# Minibinder design against an ABM domain-containing protein

Target, an ABM domain-containing protein from an Acidimicrobiaceae bacterium: MIVLAGNITFDPERSDDMLAAVATVVEATRAEEGCLEYVIAADPLIAGQLNLFERWESDEHLGAHQKADHSRIFQRALGDCGMSGVSIERYDGASVTKLL

Starting design, an 84-residue minibinder: GDDDDDEDDIEYFLREMRHYIRELREFRENNPDPPRNPDGPLDEEYRRLRSVAAFYFFFFHNQFADSDHPEVREAYRELLEALQ

This is the structural model for those sequences.
């Protein structure tokens, strides 16, 4: 199981276009095999920041996602919306305990 | 898919990669000494610039590493060198 977590910054004047692209990629990605969790959300305090949280069954499933057409389309939308910073970390071998 | 769609995407990403190659090279030319304050504004600007460049490198590798387009292979090599 693989966890990705982090943030991406973009031009806050492009927020409407950015969030439309986010909705599209989230919908397509959640339909993928091996996608356990996929969240991209605007930060409630920092204009122009997207917060990301993803869980994938395997490296093969994550690799297929990164090669998908909807991932390429989203990457292009990030550039079009003035992507200015990326901080994404990968976590391997994490245990999951459901608290609620 | 459609050859025209693939070519448009290749041209788009080549333009973005060349932009970041230029920005990284210019930053290094204007800042030949290492930053003395790792938490200062120059370090933060460089880290952000490099983070976007690294994201394009990572994504481009995953999408286009097997491309036989000469300009794609050259931009890939240049970006890898600029990230050093």

The target site combines a helical stretch from Q66 to D80, including the basic K67, R72 and R76, with M83 in a loop and the strand S84 to V86. The binder's helix 1 presents D9, Y12 and F13 around the two arginines, while helix 2 spans the site from S51 to Q63.

All structures and changes in binding here come from computation, not measurement. Each trial alters the parent sequence, the best so far, and its changes are kept only if it ranks higher.

## The strand and the target helix

Trial 1 makes S51T and Y56F in helix 2, and ranks far lower. In the parent, S51 hydrogen-bonds to the target's V86 backbone and Y56 rests against its M83. The variant cannot be placed reliably, leaving it unclear why such conservative changes cost so much.

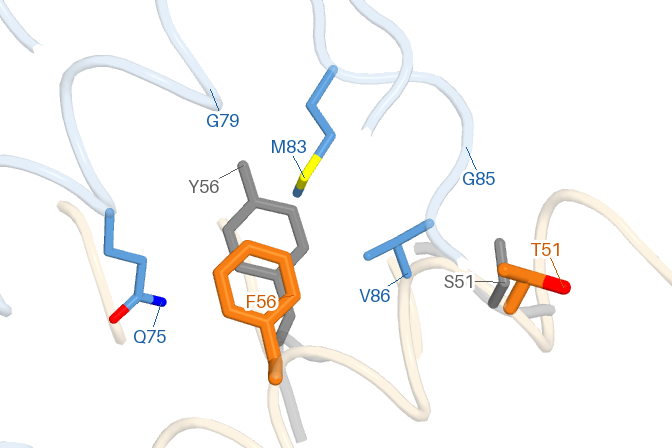
S51T and Y56F near target M83, G85 and V86, with old side chains gray, new ones orange and target residues blue. Dashes in these pictures mark polar contacts in a single prediction; the text goes by what most predictions agree on, which may be fewer bonds.

Trial 2, F13R with F59M, is predicted to weaken binding greatly. Both phenylalanines lie against the target's R72 and Q75, and the variant has no dependable binding geometry. An arginine facing target R72 and R76 may be repelled.

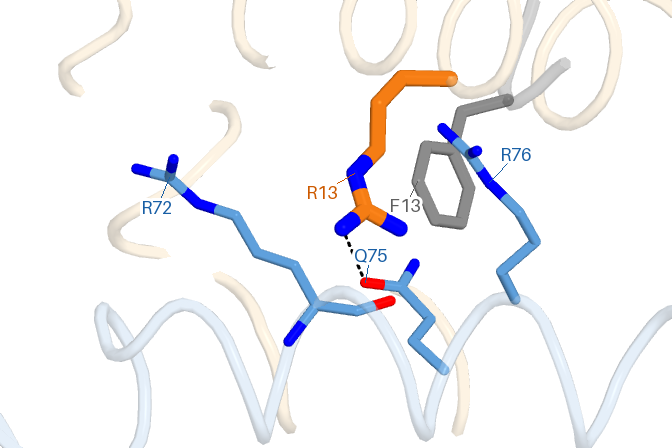
F13R with target R72, Q75 and R76.

With D9Q, F13Y, Y56H and Q63W in trial 3, the modelled interface deteriorates. Q9 hydrogen-bonds to target R72 but gives up the salt bridges to R72 and R76, a plausible cost. Y13 trades target R76 for a bond to Q75, H56 only grazes M83, and W63 spreads over K67 to D69. The binder's Y12 also loses its hydrogen bonds.

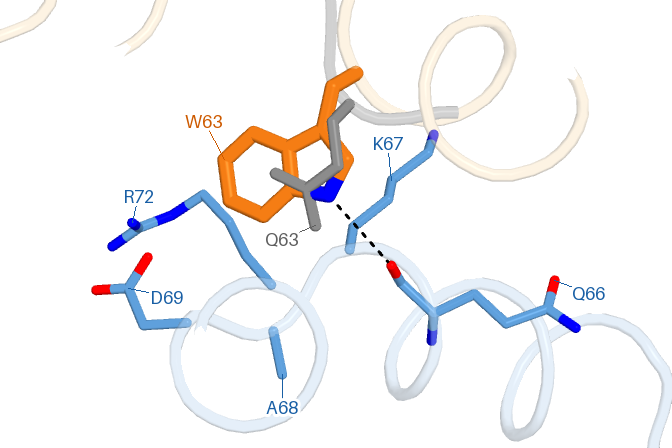
Q63W with target Q66, K67, A68, D69 and R72.

Trial 4 pairs D8Y with Q63I and is inferior by the score. Y8 gains a hydrogen bond to target R76, which D8 hardly reached. However, I63 merely brushes the target's Q66 and K67, whose backbone Q63 bonded, and its nonpolar side chain cannot replace those bonds.

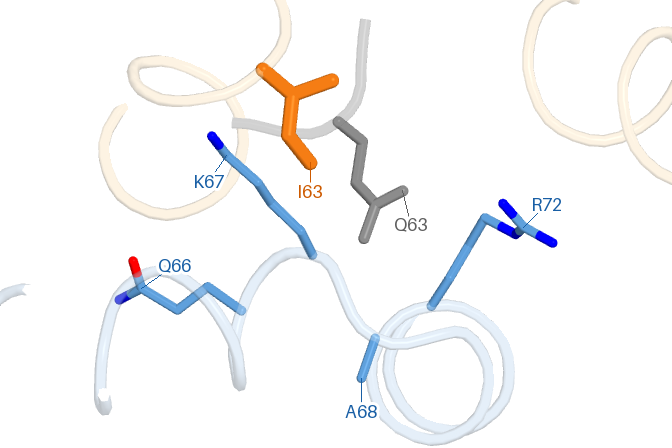
Q63I with target Q66, K67, A68 and R72.

In trial 5, E16R and F59N improve predicted binding. The ring of F59 lay across target S71, R72 and Q75, whereas the smaller N59 hydrogen-bonds to Q75. R16 just reaches target G79, where E16 made no lasting contact. Pairing amide with amide may help, though the changes are not tested separately. Both enter the parent sequence.

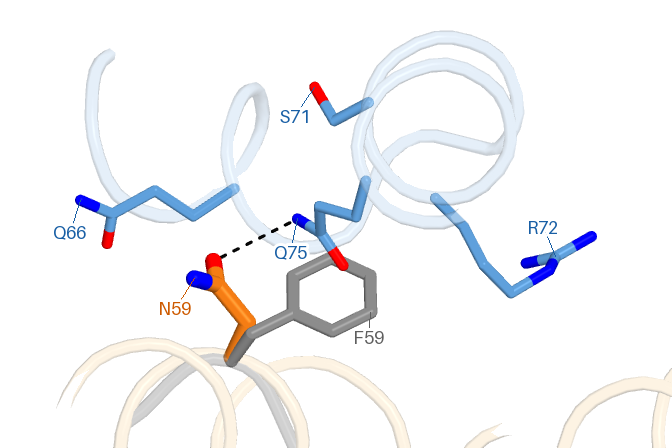
F59N with target Q66, S71, R72 and Q75.

## Around the target's Q75 and M83

Trial 6 introduces F13D and F55T, and predicted binding is sharply reduced. F55 covers the target's Q75, L78, M83 and V86, a largely hydrophobic patch that threonine is probably too small to fill. The F13 ring goes too, and no trustworthy complex emerges.

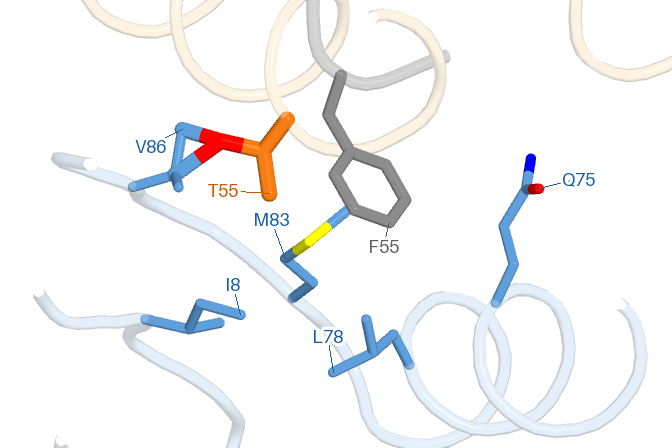
F55T with target I8, Q75, L78, M83 and V86.

Trial 7, Y56W with Q63H, ranks higher. The larger W56 ring extends from target M83 to Q75 and G79. H63 stays against target K67 and R72, exchanging the glutamine's hydrogen bonds for one to Q75. The binder's R16 now bonds to the G79 backbone and its R48 meets S84, although V52 leaves M83. Fuller coverage around Q75 and G79 may explain the gain, and both changes are kept.

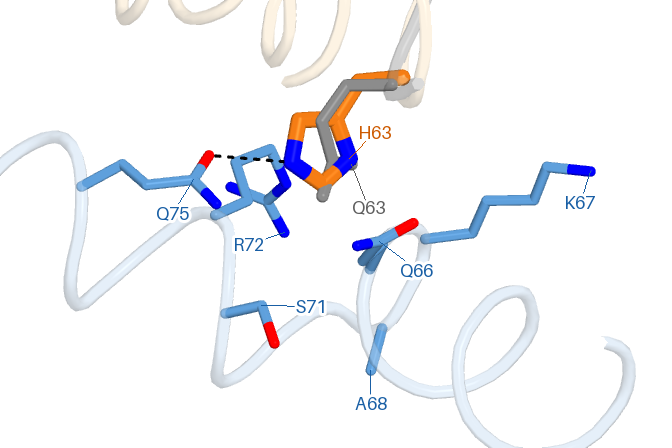
Q63H with target Q66, K67, A68, S71, R72 and Q75.

Trial 8 combines D6L, Y12H, D43G and D68P, and the modelled interface improves. L6 adds contact with target R72, as does the binder's F64, and H63 gains a bond to the Q66 backbone. H12 bonds to target R76 and touches G79, giving up the tyrosine's bonds to D80. G43 and P68, like the aspartates they replace, make no lasting target contact. Some contacts go, including the bond from S51 to target V86, so the gain has no single evident source. All four changes carry forward.

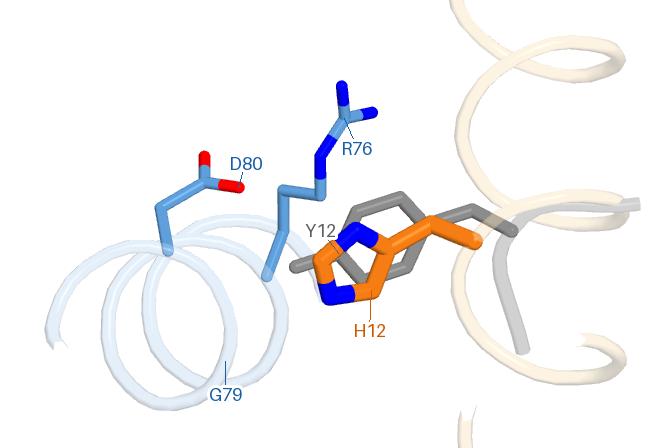
Y12H with target R76, G79 and D80.

Trial 9 makes F13D, V52W, F55S and F58Y, and is far inferior by the score, with no reliable placement. The rings at 13 and 55 are again removed. Tryptophan may also crowd the target's G85, where V52 sits, while the effect of adding a hydroxyl to F58, beside target Q66, is unknown.

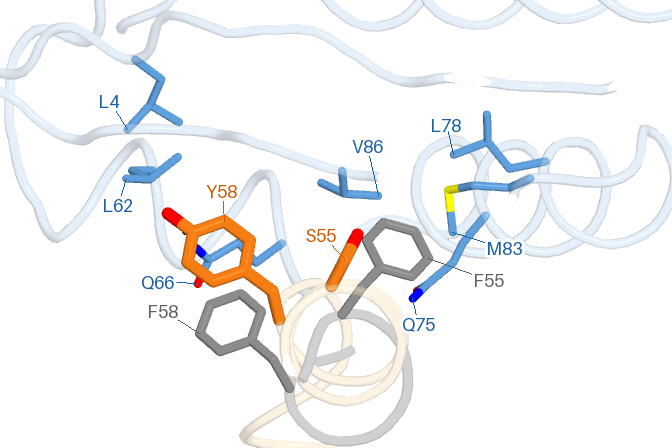
F55S and F58Y with target Q66, Q75, L78, M83 and V86.

## The arginine face and its neighbours

F13L and R16P, in trial 10, are predicted to weaken binding substantially. L13 fails to hold the target's R72 and Q75, and P16 loses the bond to its G79 backbone. Proline may also distort helix 1, since L6 and H12 lose contacts as well. A new salt bridge from D8 to target R76 does not compensate.

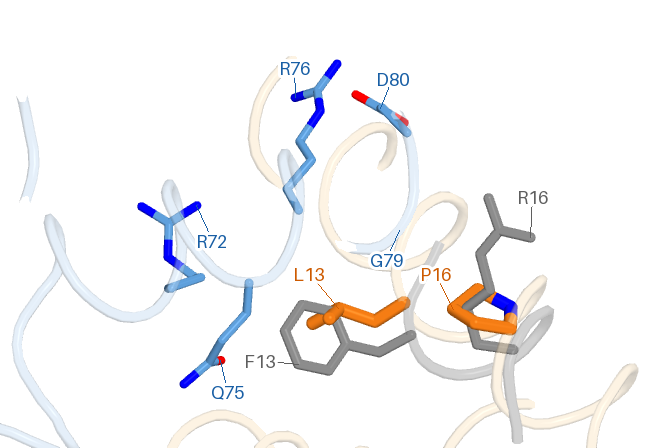
F13L and R16P with target R72, Q75, R76, G79 and D80.

Trial 11, with L6E, H12F, N59Q and H63Q, ranks lower. E6 leaves target R72 despite its complementary charge, and F12 adds contact with D80 but cannot hydrogen-bond to R76. Q59 keeps the bond to target Q75, whereas Q63 loses its own. The binder's F55 and F64 also slip from Q75 and R72 respectively, suggesting a generally looser fit.

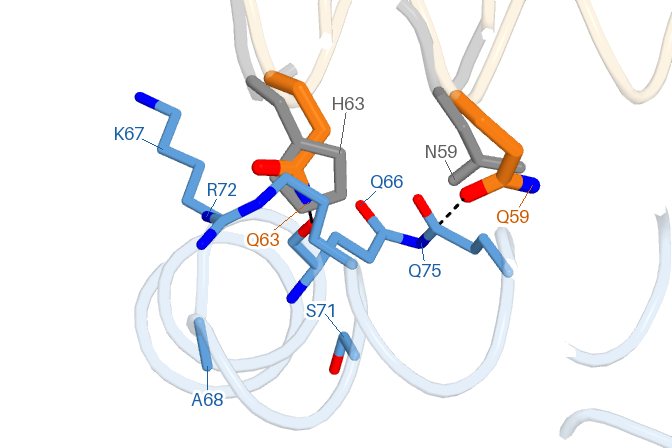
H63Q and N59Q with target Q66, K67, A68, S71, R72 and Q75.

Predicted binding falls steeply in trial 12, which makes H12E, F13W, R48Q and N62E. In the parent, H12 bonds to target R76, F13 lies against R72 and Q75, R48 bonds to the S84 backbone and N62 touches Q66. The variant's position is uncertain, so no single loss can be blamed.

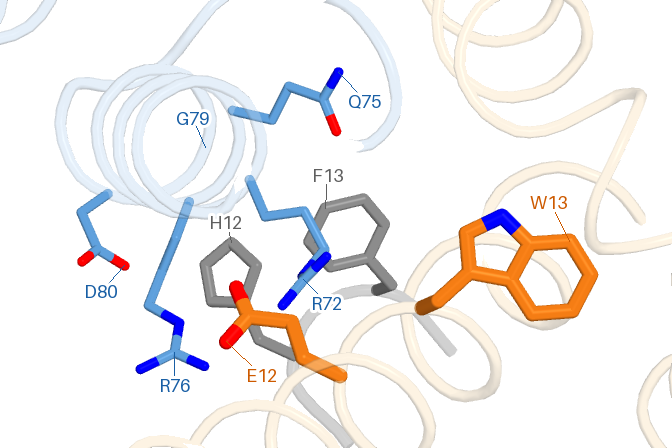
H12E and F13W with target R72, Q75, R76, G79 and D80.

Trial 13 brings H12N, V52N, N59D and F64Q, and ranks much lower, again without a credible complex. Polar amides replace the nonpolar groups touching target G85 and R72, and the histidine ring beside R76 is gone. D59 also lacks asparagine's ability to donate a side-chain hydrogen bond, which may matter at target Q75.

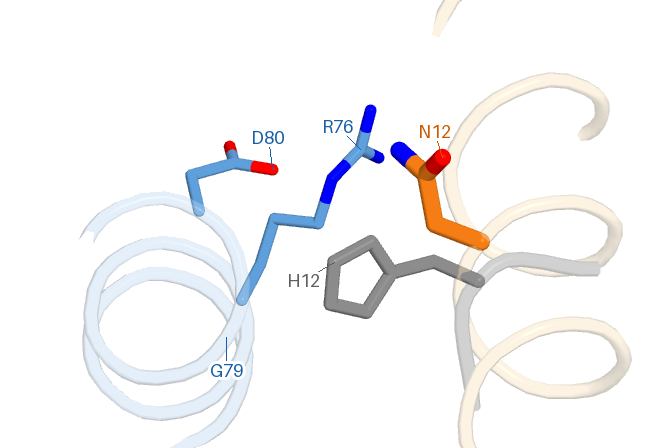
H12N laid onto the parent's pose, with target R76, G79 and D80.

## The Q66 edge and the hydrophobic patch

In trial 14, D8E, R16P, N62I and H63N reduce predicted binding. E8 forms a salt bridge with target R76, and I62 reaches K67 as well as Q66. Against that, P16 again abandons target G79, and the shorter N63 keeps R72 and Q75 but loses Q66, K67 and S71. These losses appear to outweigh the additions.

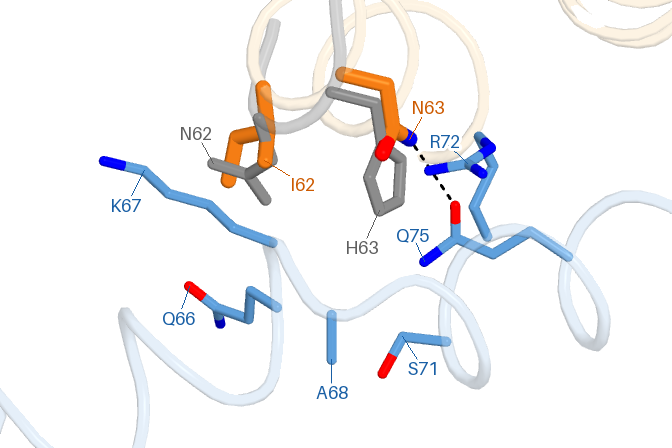
H63N and N62I with target Q66, K67, A68, S71, R72 and Q75.

Trial 15 makes L6N, R48Q, F55V and N62D, and the modelled interface deteriorates severely, leaving no dependable geometry. Valine is hydrophobic but probably too short to span target L78, M83 and V86 as F55 does. The parent's contacts with target R72, S84 and Q66 are also put at risk, so valine's share is uncertain.

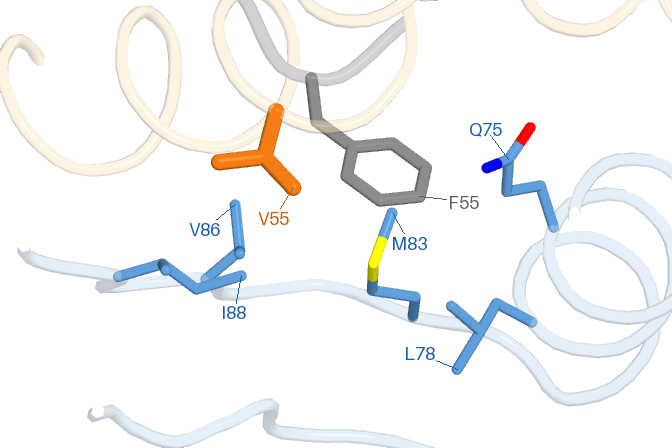
F55V laid onto the parent's pose, with target Q75, L78, M83, V86 and I88.

Trial 16, G1A with N62I, is inferior by the score. Position 1 makes no steady target contact either way. I62 adds target K67 and R16 gains a salt bridge to D80, but H63 loses S71 and its bond to the Q66 backbone, while L6 leaves R72. The branched isoleucine may unsettle its neighbour H63.

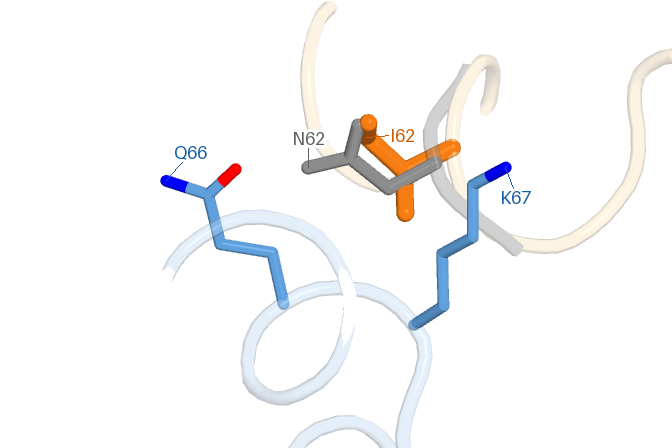
N62I with target Q66 and K67.

With H12Y, F13W, N59Q and H63Y, trial 17 ranks far lower. Y12 bonds to the target's R76 backbone but leaves G79, and W13 keeps Q75 but loses R72. Q59 preserves its bond to target Q75, while Y63 trades that bond for one to the R72 backbone. The binder's W56, N62 and F64 all lose contacts as S51 and V52 gain some on the strand, suggesting that the bulkier residues shift the binder.

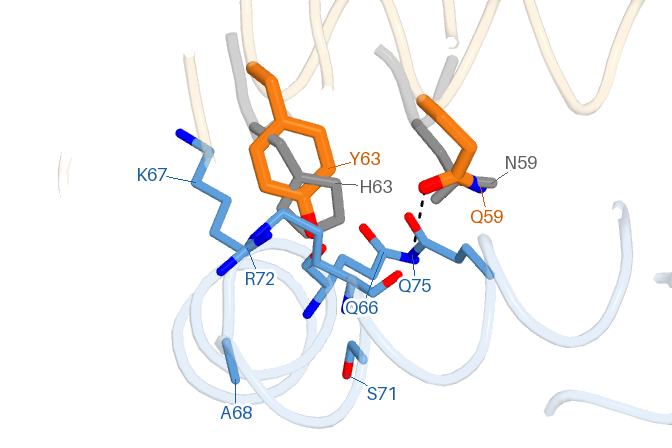
H63Y and N59Q with target Q66, K67, A68, S71, R72 and Q75.

## What the target favors

The best design comes from trial 8 and carries D6L, Y12H, E16R, D43G, Y56W, F59N, Q63H and D68P. It ranks far higher than the start, and its interface is predicted with confidence.

Final sequence: GDDDDLEDDIEHFLRRMRHYIRELREFRENNPDPPRNPDGPLGEEYRRLRSVAAFWFFNFHNHFADSPHPEVREAYRELLEALQ

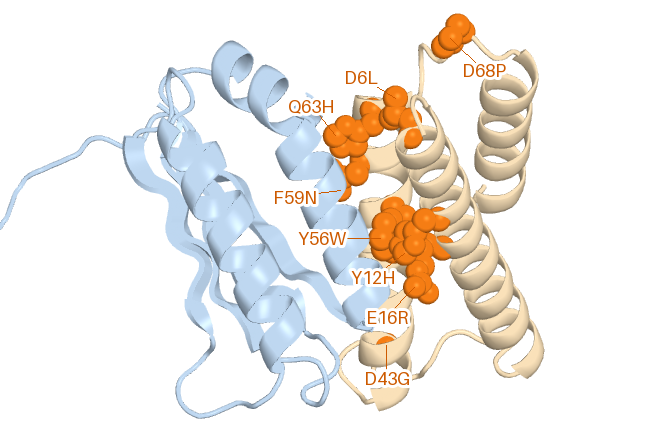
The final complex, with the target pale blue, the binder pale orange and side chains that differ from the start as orange spheres.

The predictions favor phenylalanine at binder position 55, over target L78, M83 and V86, and at 13, against R72 and Q75. Every variant replacing either ranks lower, though always with other changes present. Around target Q75 they favor a broad ring at 56 and compact, neutral hydrogen-bonding residues, N59 and H63.

Along the target's arginines, the favored binder keeps acidic D9 for salt bridges, nonpolar L6 and F64 against R72, and H12 bonded to R76. Long, basic R16 and R48 reach the target backbone at G79 and S84, while small S51 and V52 lie along the strand.

The predictions argue against small side chains at 55, proline at 16, isoleucine at 62 or 63, and rings larger than phenylalanine at 13 or histidine at 63. Extra contacts at the rim, such as those from position 8 to target R76, do not appear to repay losses elsewhere in the interface.